The starting design was a 69-residue helical minibinder that laid its second and third helices against an arginine-rich face of the small ribosomal subunit protein bS20.

Target sequence: MPAKKAGRQAVKRAQRNRSARTETRTIVGRANRSLAAGDADTARPAVMSAVRILDRAVRKGLLHKNNVARRKSRMMAKLVRLEQSIAEA

Starting sequence: MVEELAKQTKELAEKGAKAKTKDEKTATVFEIDYVLNKLWDERKKNPGSEKVAGMIEFLDDLQEILMNQ

Backbone model:
Amino acid sequence: MPAKKAGRQAVKRAQRNRSARTETRTIVGRANRSLAAGDADTARPAVMSAVRILDRAVRKGLLHKNNVARRKSRMMAKLVRLEQSIAEA
Amino acid sequence: MVEELAKQTKELAEKGAKAKTKDEKTATVFEIDYVLNKLWDERKKNPGSEKVAGMIEFLDDLQEILMNQ
């Protein structure tokens, strides 16, 4: 039945989008927690992963580009400040 | 328009405060993104609105909190 097949494909797309949203929050949350903990060795790779997942979320239509740009800018600013504070210690 | 967004902002604040599961927090994060986009559109139409600016700041902070949990 064509309608039955279309329904199953819609369910699969919704599940992929839910998984993508979950992964996005997880990766971004990990980066933010690394920044808050002051762990510079883990913060830079975690932030770079968060930047990549946020850009992918925009391409997938899950997040709006202006909101992502602001989130990325805030995250990068925190990383730079953390790295500067350690270099000065 | 602004009144409807204020209602949605209040509902998201309540939903965020009650969110316990990973799925609930994730859903709220992405619902905030939707309302934030509408608020930015409203700010373009009315750039001097302190009410719109306050809702943007509030929801941006709430979204970050929920992402960090």

On binder helix 2, F30 rested among target R21, T24, L62 and L63, while D33 hydrogen-bonded to target H64 and N67. On helix 3, D60, D61 and E64 formed salt bridges with a cluster of target residues, R70, R71, R74 and K78. All structures here were modeled, and every binding outcome is a prediction drawn from them, not a measurement. Each trial edited the parent sequence, the best binder up to that point.

## Trial 1: W40Y and E64D

With W40Y and E64D, predicted binding was much weaker. Where tryptophan had leaned on target R70, tyrosine hydrogen-bonded to it and touched target H64 and N66. The shorter D64 kept its salt bridge to target R71 but lost R74 and K78. Either edit could have been responsible.

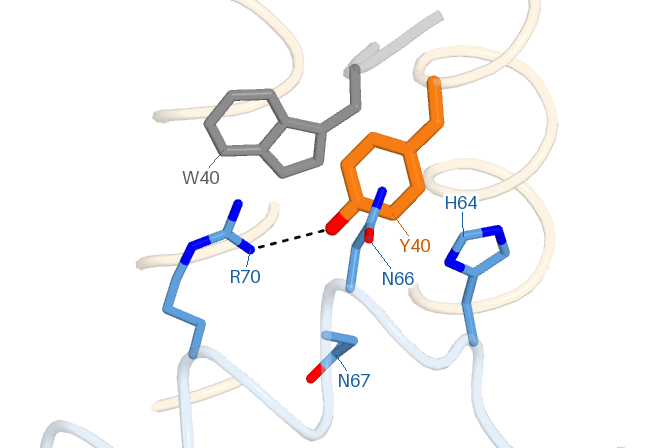
W40Y, with the old side chain gray, the new one orange, and target H64, N66, N67 and R70 blue. Throughout, dashed lines are the polar contacts of just the one model drawn; the description keeps to bonds found in a majority of the models.

## Trial 2: K22S and N68Q

The K22S and N68Q variant was predicted to bind better and became the parent sequence. Lysine had touched target T22, whereas serine hydrogen-bonded to target R25. Q68 stayed against target N32 but lost the hydrogen bond to it. Removing a positive charge beside this basic surface may have helped.

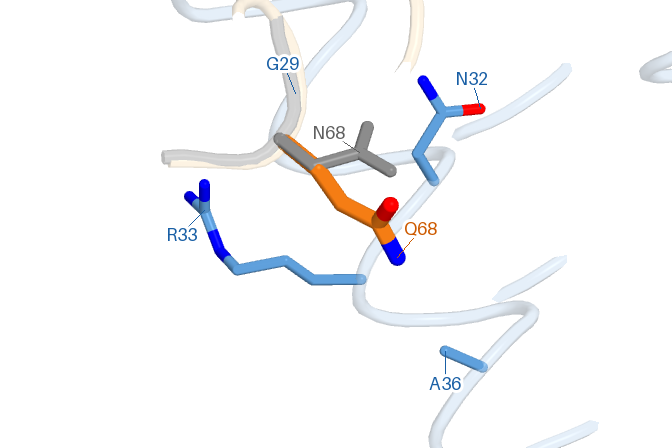
N68Q beside target G29, N32, R33 and A36.

## Trial 3: D33Q and N37R

D33Q with N37R was strongly disfavored by the calculation, which found no reliable pose. Both original residues had hydrogen-bonded to target H64. Losing an acid and adding a long cation plausibly disrupted that polar fit.

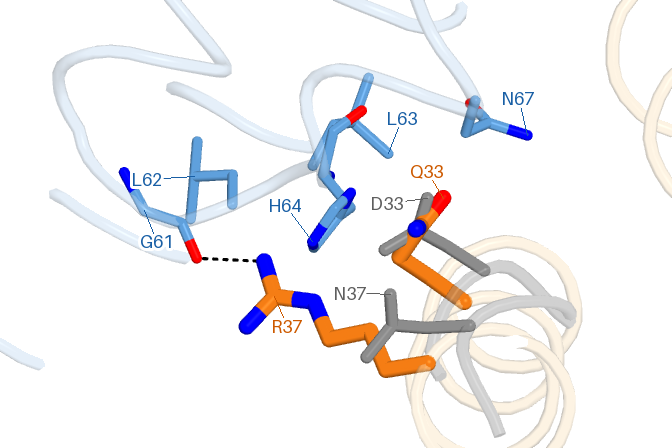
D33Q and N37R near target L63, H64 and N67.

## Trial 4: N37L and M67R

N37L and M67R greatly underperformed in silico, leaving the binder's placement uncertain. Leucine could not reproduce the hydrogen bond to target H64, and arginine probably suited the nonpolar target V28 less well than methionine had.

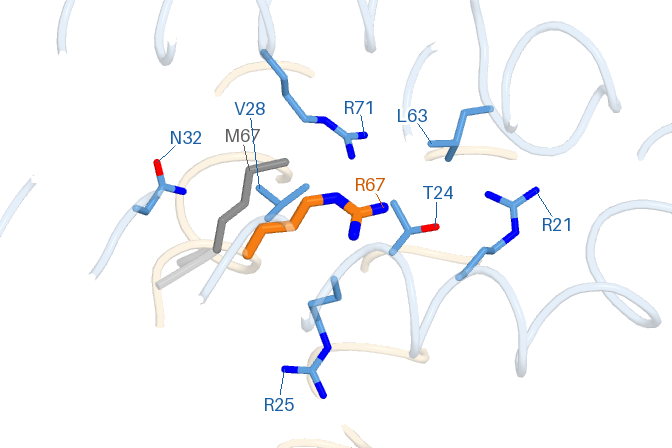
M67R among target R25, V28, L63 and R71.

## Trial 5: F30V and L36V

After F30V and L36V, predicted binding was far weaker, and no dependable complex emerged. F30 had touched four target residues, and L36 had met target N67. Short, branched valines probably could not fill the same space.

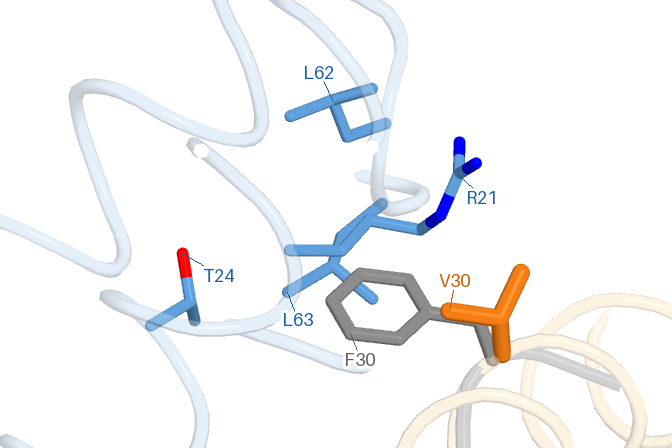
F30V overlaid on the earlier pose, with target R21, T24, L62 and L63.

## Trial 6: N37L and L66E

N37L with L66E was expected to hurt binding. L37 still touched target H64, but without asparagine's hydrogen bond. E66 kept the backbone hydrogen bond to target R25, while binder Q69 lost its own. Those missing bonds may explain the decline.

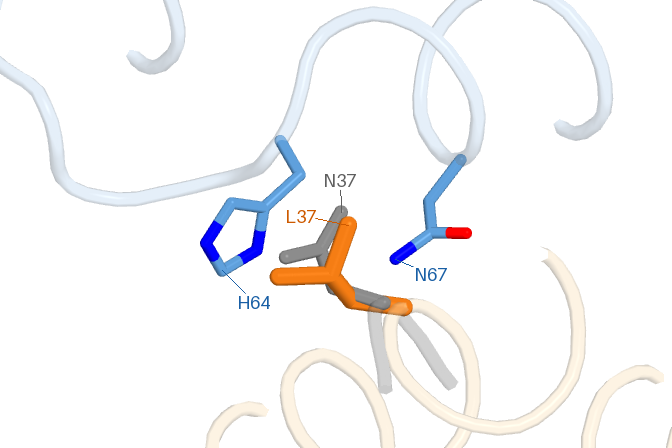
N37L next to target H64 and N67.

## Trial 7: D60L and E64D

The D60L and E64D variant underperformed in silico. Leucine lay against target R70 and R74 but gave up the salt bridge to R70. D64 retained all three of glutamate's salt bridges, making the lost charge at position 60 the likelier cause.

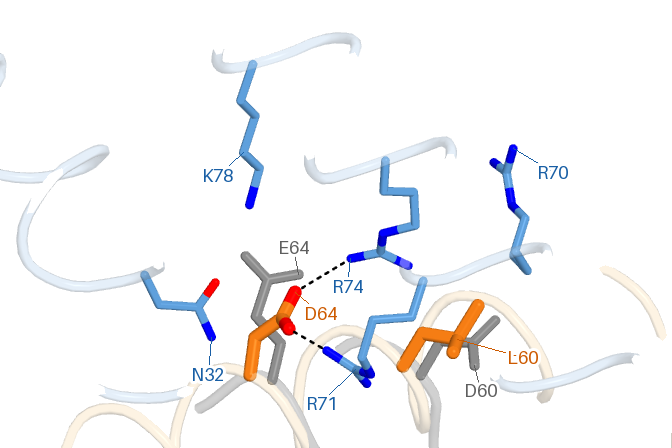
D60L and E64D facing target R70, R71, R74 and K78.

## Trial 8: S22Y and T26E

With S22Y and T26E, the design was predicted to bind much worse and could not be placed reliably. S22 had hydrogen-bonded to target R25, and T26 had touched target R21. Larger side chains may have crowded this patch, despite glutamate's complementary charge.

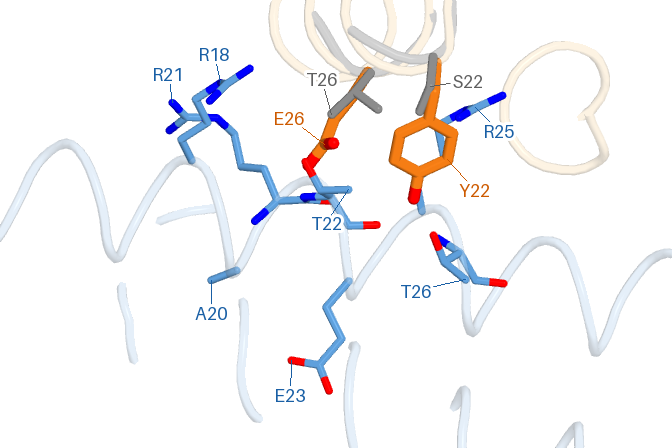
S22Y and T26E overlaid on the earlier pose, with target R18, R21, T22 and R25.

## Trial 9: L66D and M67W

L66D and M67W were heavily disfavored by the calculation. Methionine had touched target V28, and tryptophan also reached target T24, R25, L54, L63 and R71. However, D66 only grazed target R25, and binder positions 66 and 68 lost their backbone hydrogen bonds. The added packing perhaps came by displacing the helix end.

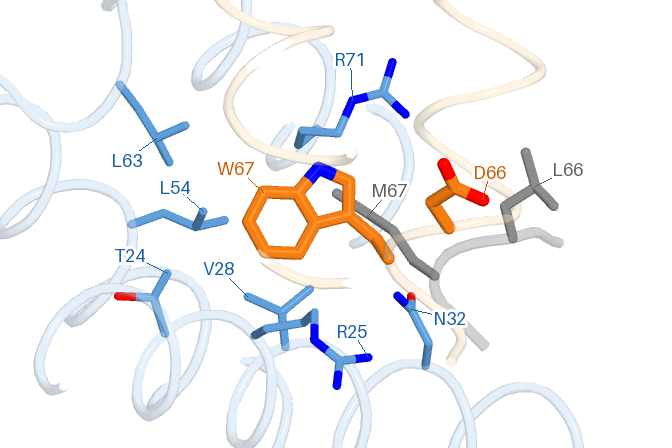
L66D and M67W among target T24, R25, V28, L54, L63 and R71.

## Trial 10: D60W and Q68E

D60W and Q68E weakened predicted binding. E68 kept glutamine's contacts, but W60 traded the salt bridge with target R70 for broader packing on the arginines, and binder D61 lost its bridge to target R74. Bulk seemed a poor substitute for charge here.

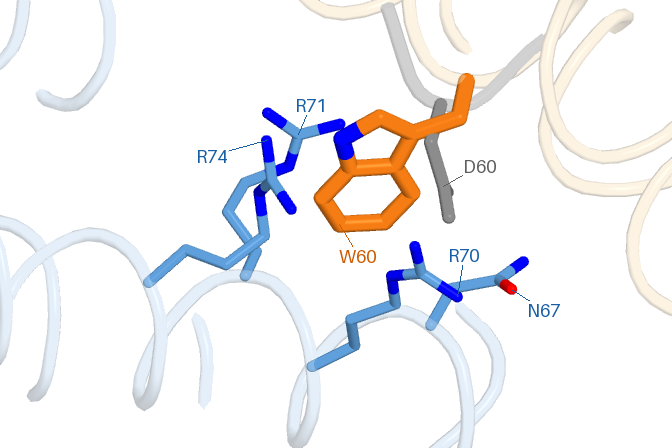
D60W against target R70, R71 and R74.

## Trial 11: N37Y and Q68H

N37Y with Q68H underperformed by a wide margin in silico and gave no trustworthy pose. Tyrosine may have been too large to replace asparagine against target H64, although an effect of histidine near target N32 could not be excluded.

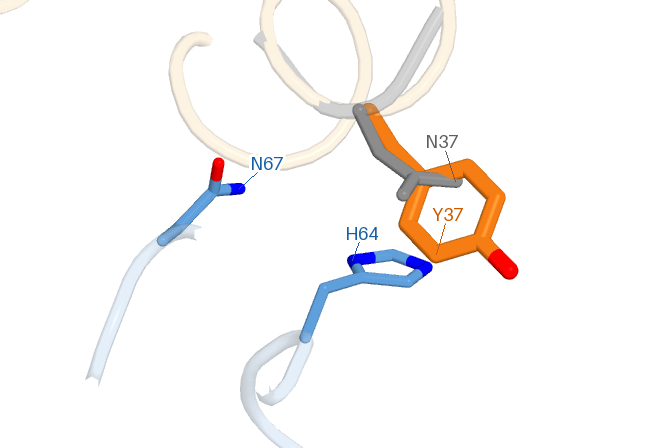
N37Y overlaid on the earlier pose, with target H64 and N67.

## Trial 12: S22D and E64R

S22D and E64R left predicted binding about unchanged and were not kept. D22 replaced serine's hydrogen bond to target R25 with a salt bridge. R64 lost three salt bridges and brought a like charge near target K78. A gain may have offset a loss, or the E64 bridges may have mattered less than they appeared to.

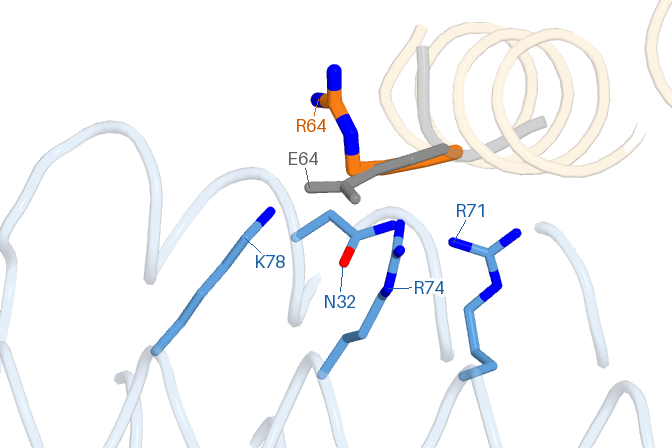
E64R near target R71, R74 and K78.

## Trial 13: D23Y and D33N

D23Y and D33N were expected to hurt binding severely, and the pose was unresolved. D23 had paired with target R18, while D33 had hydrogen-bonded to target H64 and N67. Asparagine nearly preserved aspartate's shape, which suggested that lost charge or the bulk of Y23 was responsible.

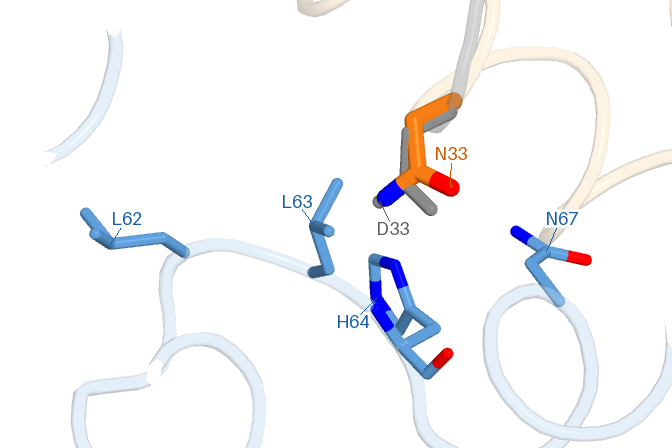
D33N overlaid on the earlier pose, with target L63, H64 and N67.

## Trial 14: L36Y and Q68W

The L36Y and Q68W variant was predicted to bind far worse. Both rings kept the old contacts, with Y36 adding target N66 and W68 adding target A36. Binder Q63 switched its hydrogen bond from target R71 to N67. These small changes did not explain so large a decline.

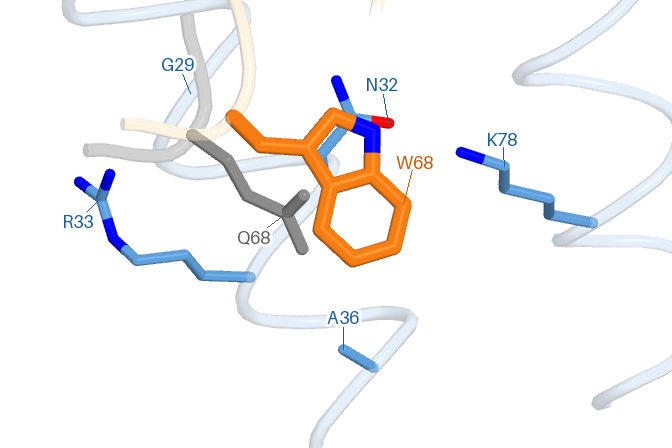
Q68W beside target N32, R33 and A36.

## Trial 15: L36D and E64D

L36D and E64D made predicted binding much weaker. D36 exchanged packing on target N67 for a salt bridge to target R70, and D64 no longer reached target K78. The new bridge may not have repaid the loss of leucine, which also suits a helix better.

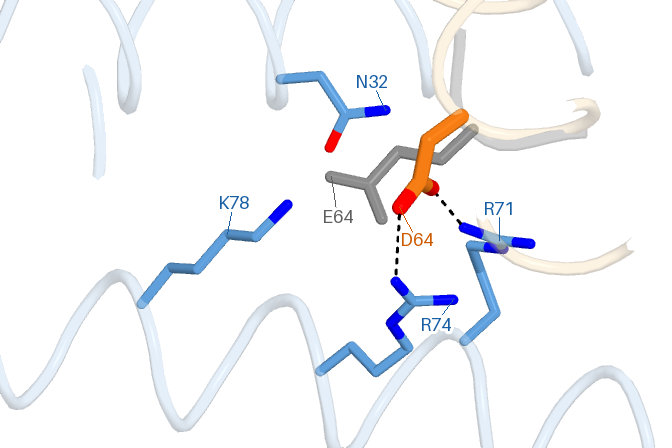
E64D facing target R71, R74 and K78.

## Trial 16: E14I and W40G

E14I with W40G greatly outperformed the parent sequence in silico, and both edits were carried forward. Neither position 14, on helix 1, nor position 40, on helix 2, held a steady target contact just before or after the change. Elsewhere, target R25 gained a hydrogen bond from binder T26 and packing from V29 and M67, and no longer lay near binder K25's like charge. The binder may have settled differently, but neither edit could be credited alone.

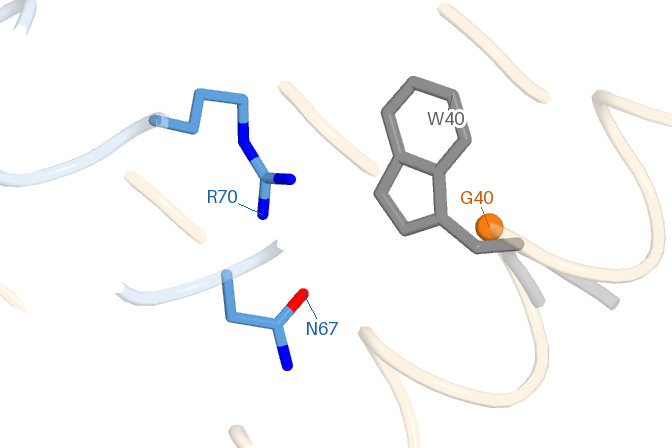
W40G near target N67 and R70.

## Trial 17: L36T and Q68R

L36T and Q68R were roughly neutral in the calculation, so the parent sequence stood. T36 still touched target N67, and R68 still met target N32 and R33. The hydrogen bond from position 68 used its backbone, perhaps explaining that tolerance.

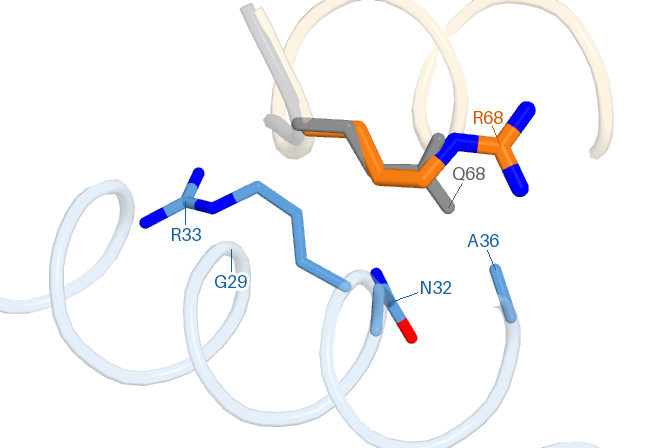
Q68R beside target N32 and R33.

## Trial 18: F30K and L36K

F30K and L36K were sharply disfavored by the calculation, with no credible pose. Lysines replaced the ring that had rested on target L62 and L63 and the leucine beside target N67, probably sacrificing packing while adding repulsion from nearby arginines.

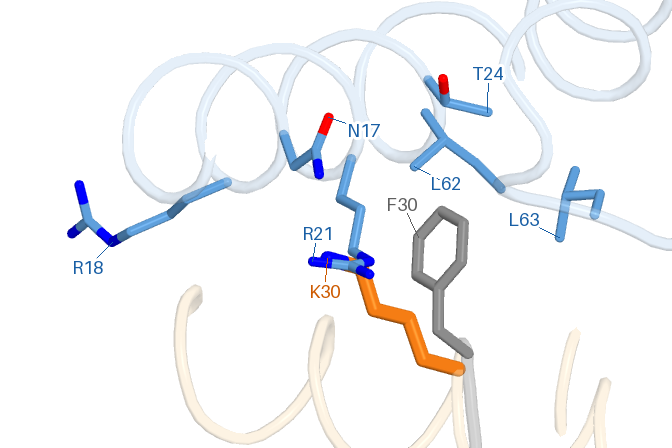
F30K overlaid on the earlier pose, with target R21, T24, L62 and L63.

## The final design and its lessons

The best design carried E14I, K22S, W40G and N68Q, and was predicted to bind far better than the start, with a confidently modeled interface.

Final sequence: MVEELAKQTKELAIKGAKAKTSDEKTATVFEIDYVLNKLGDERKKNPGSEKVAGMIEFLDDLQEILMQQ

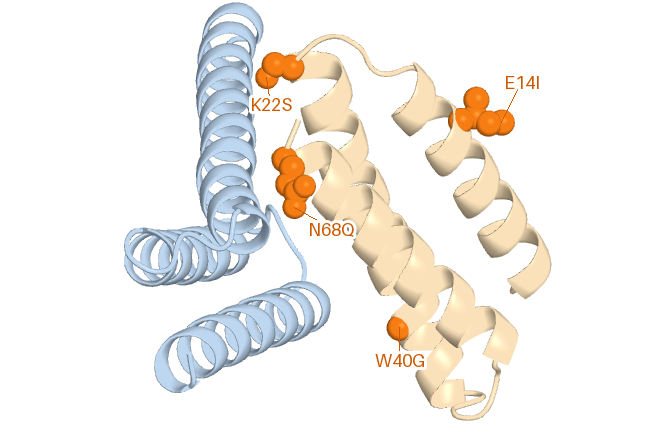
The final complex, with the target pale blue, the binder pale orange and side chains changed from the start as orange spheres.

Because edits came in pairs, preferences at single positions remain inferences. On binder helix 2, the predictions favored an aromatic F30 against target L62 and L63, with compact hydrogen-bonding D33 and N37 at target H64. They also favored small polar residues at 22 and 26 near target R25, and an acid at 23 facing target R18. On helix 3, they favored an acid at 60, a flexible nonpolar M67, and a chain end whose backbone could bond to target R25 and R33.

Glutamate at binder position 64 matched the basic cluster but was not clearly essential. Position 36 tolerated threonine, 68 tolerated arginine, and 40 needed no large side chain. The calculation disfavored variants that put positive charge at 30, 36, 37 or 67, removed the acids at 23, 33 or 60, or introduced bulky rings at the interface, even when those rings touched more of the target.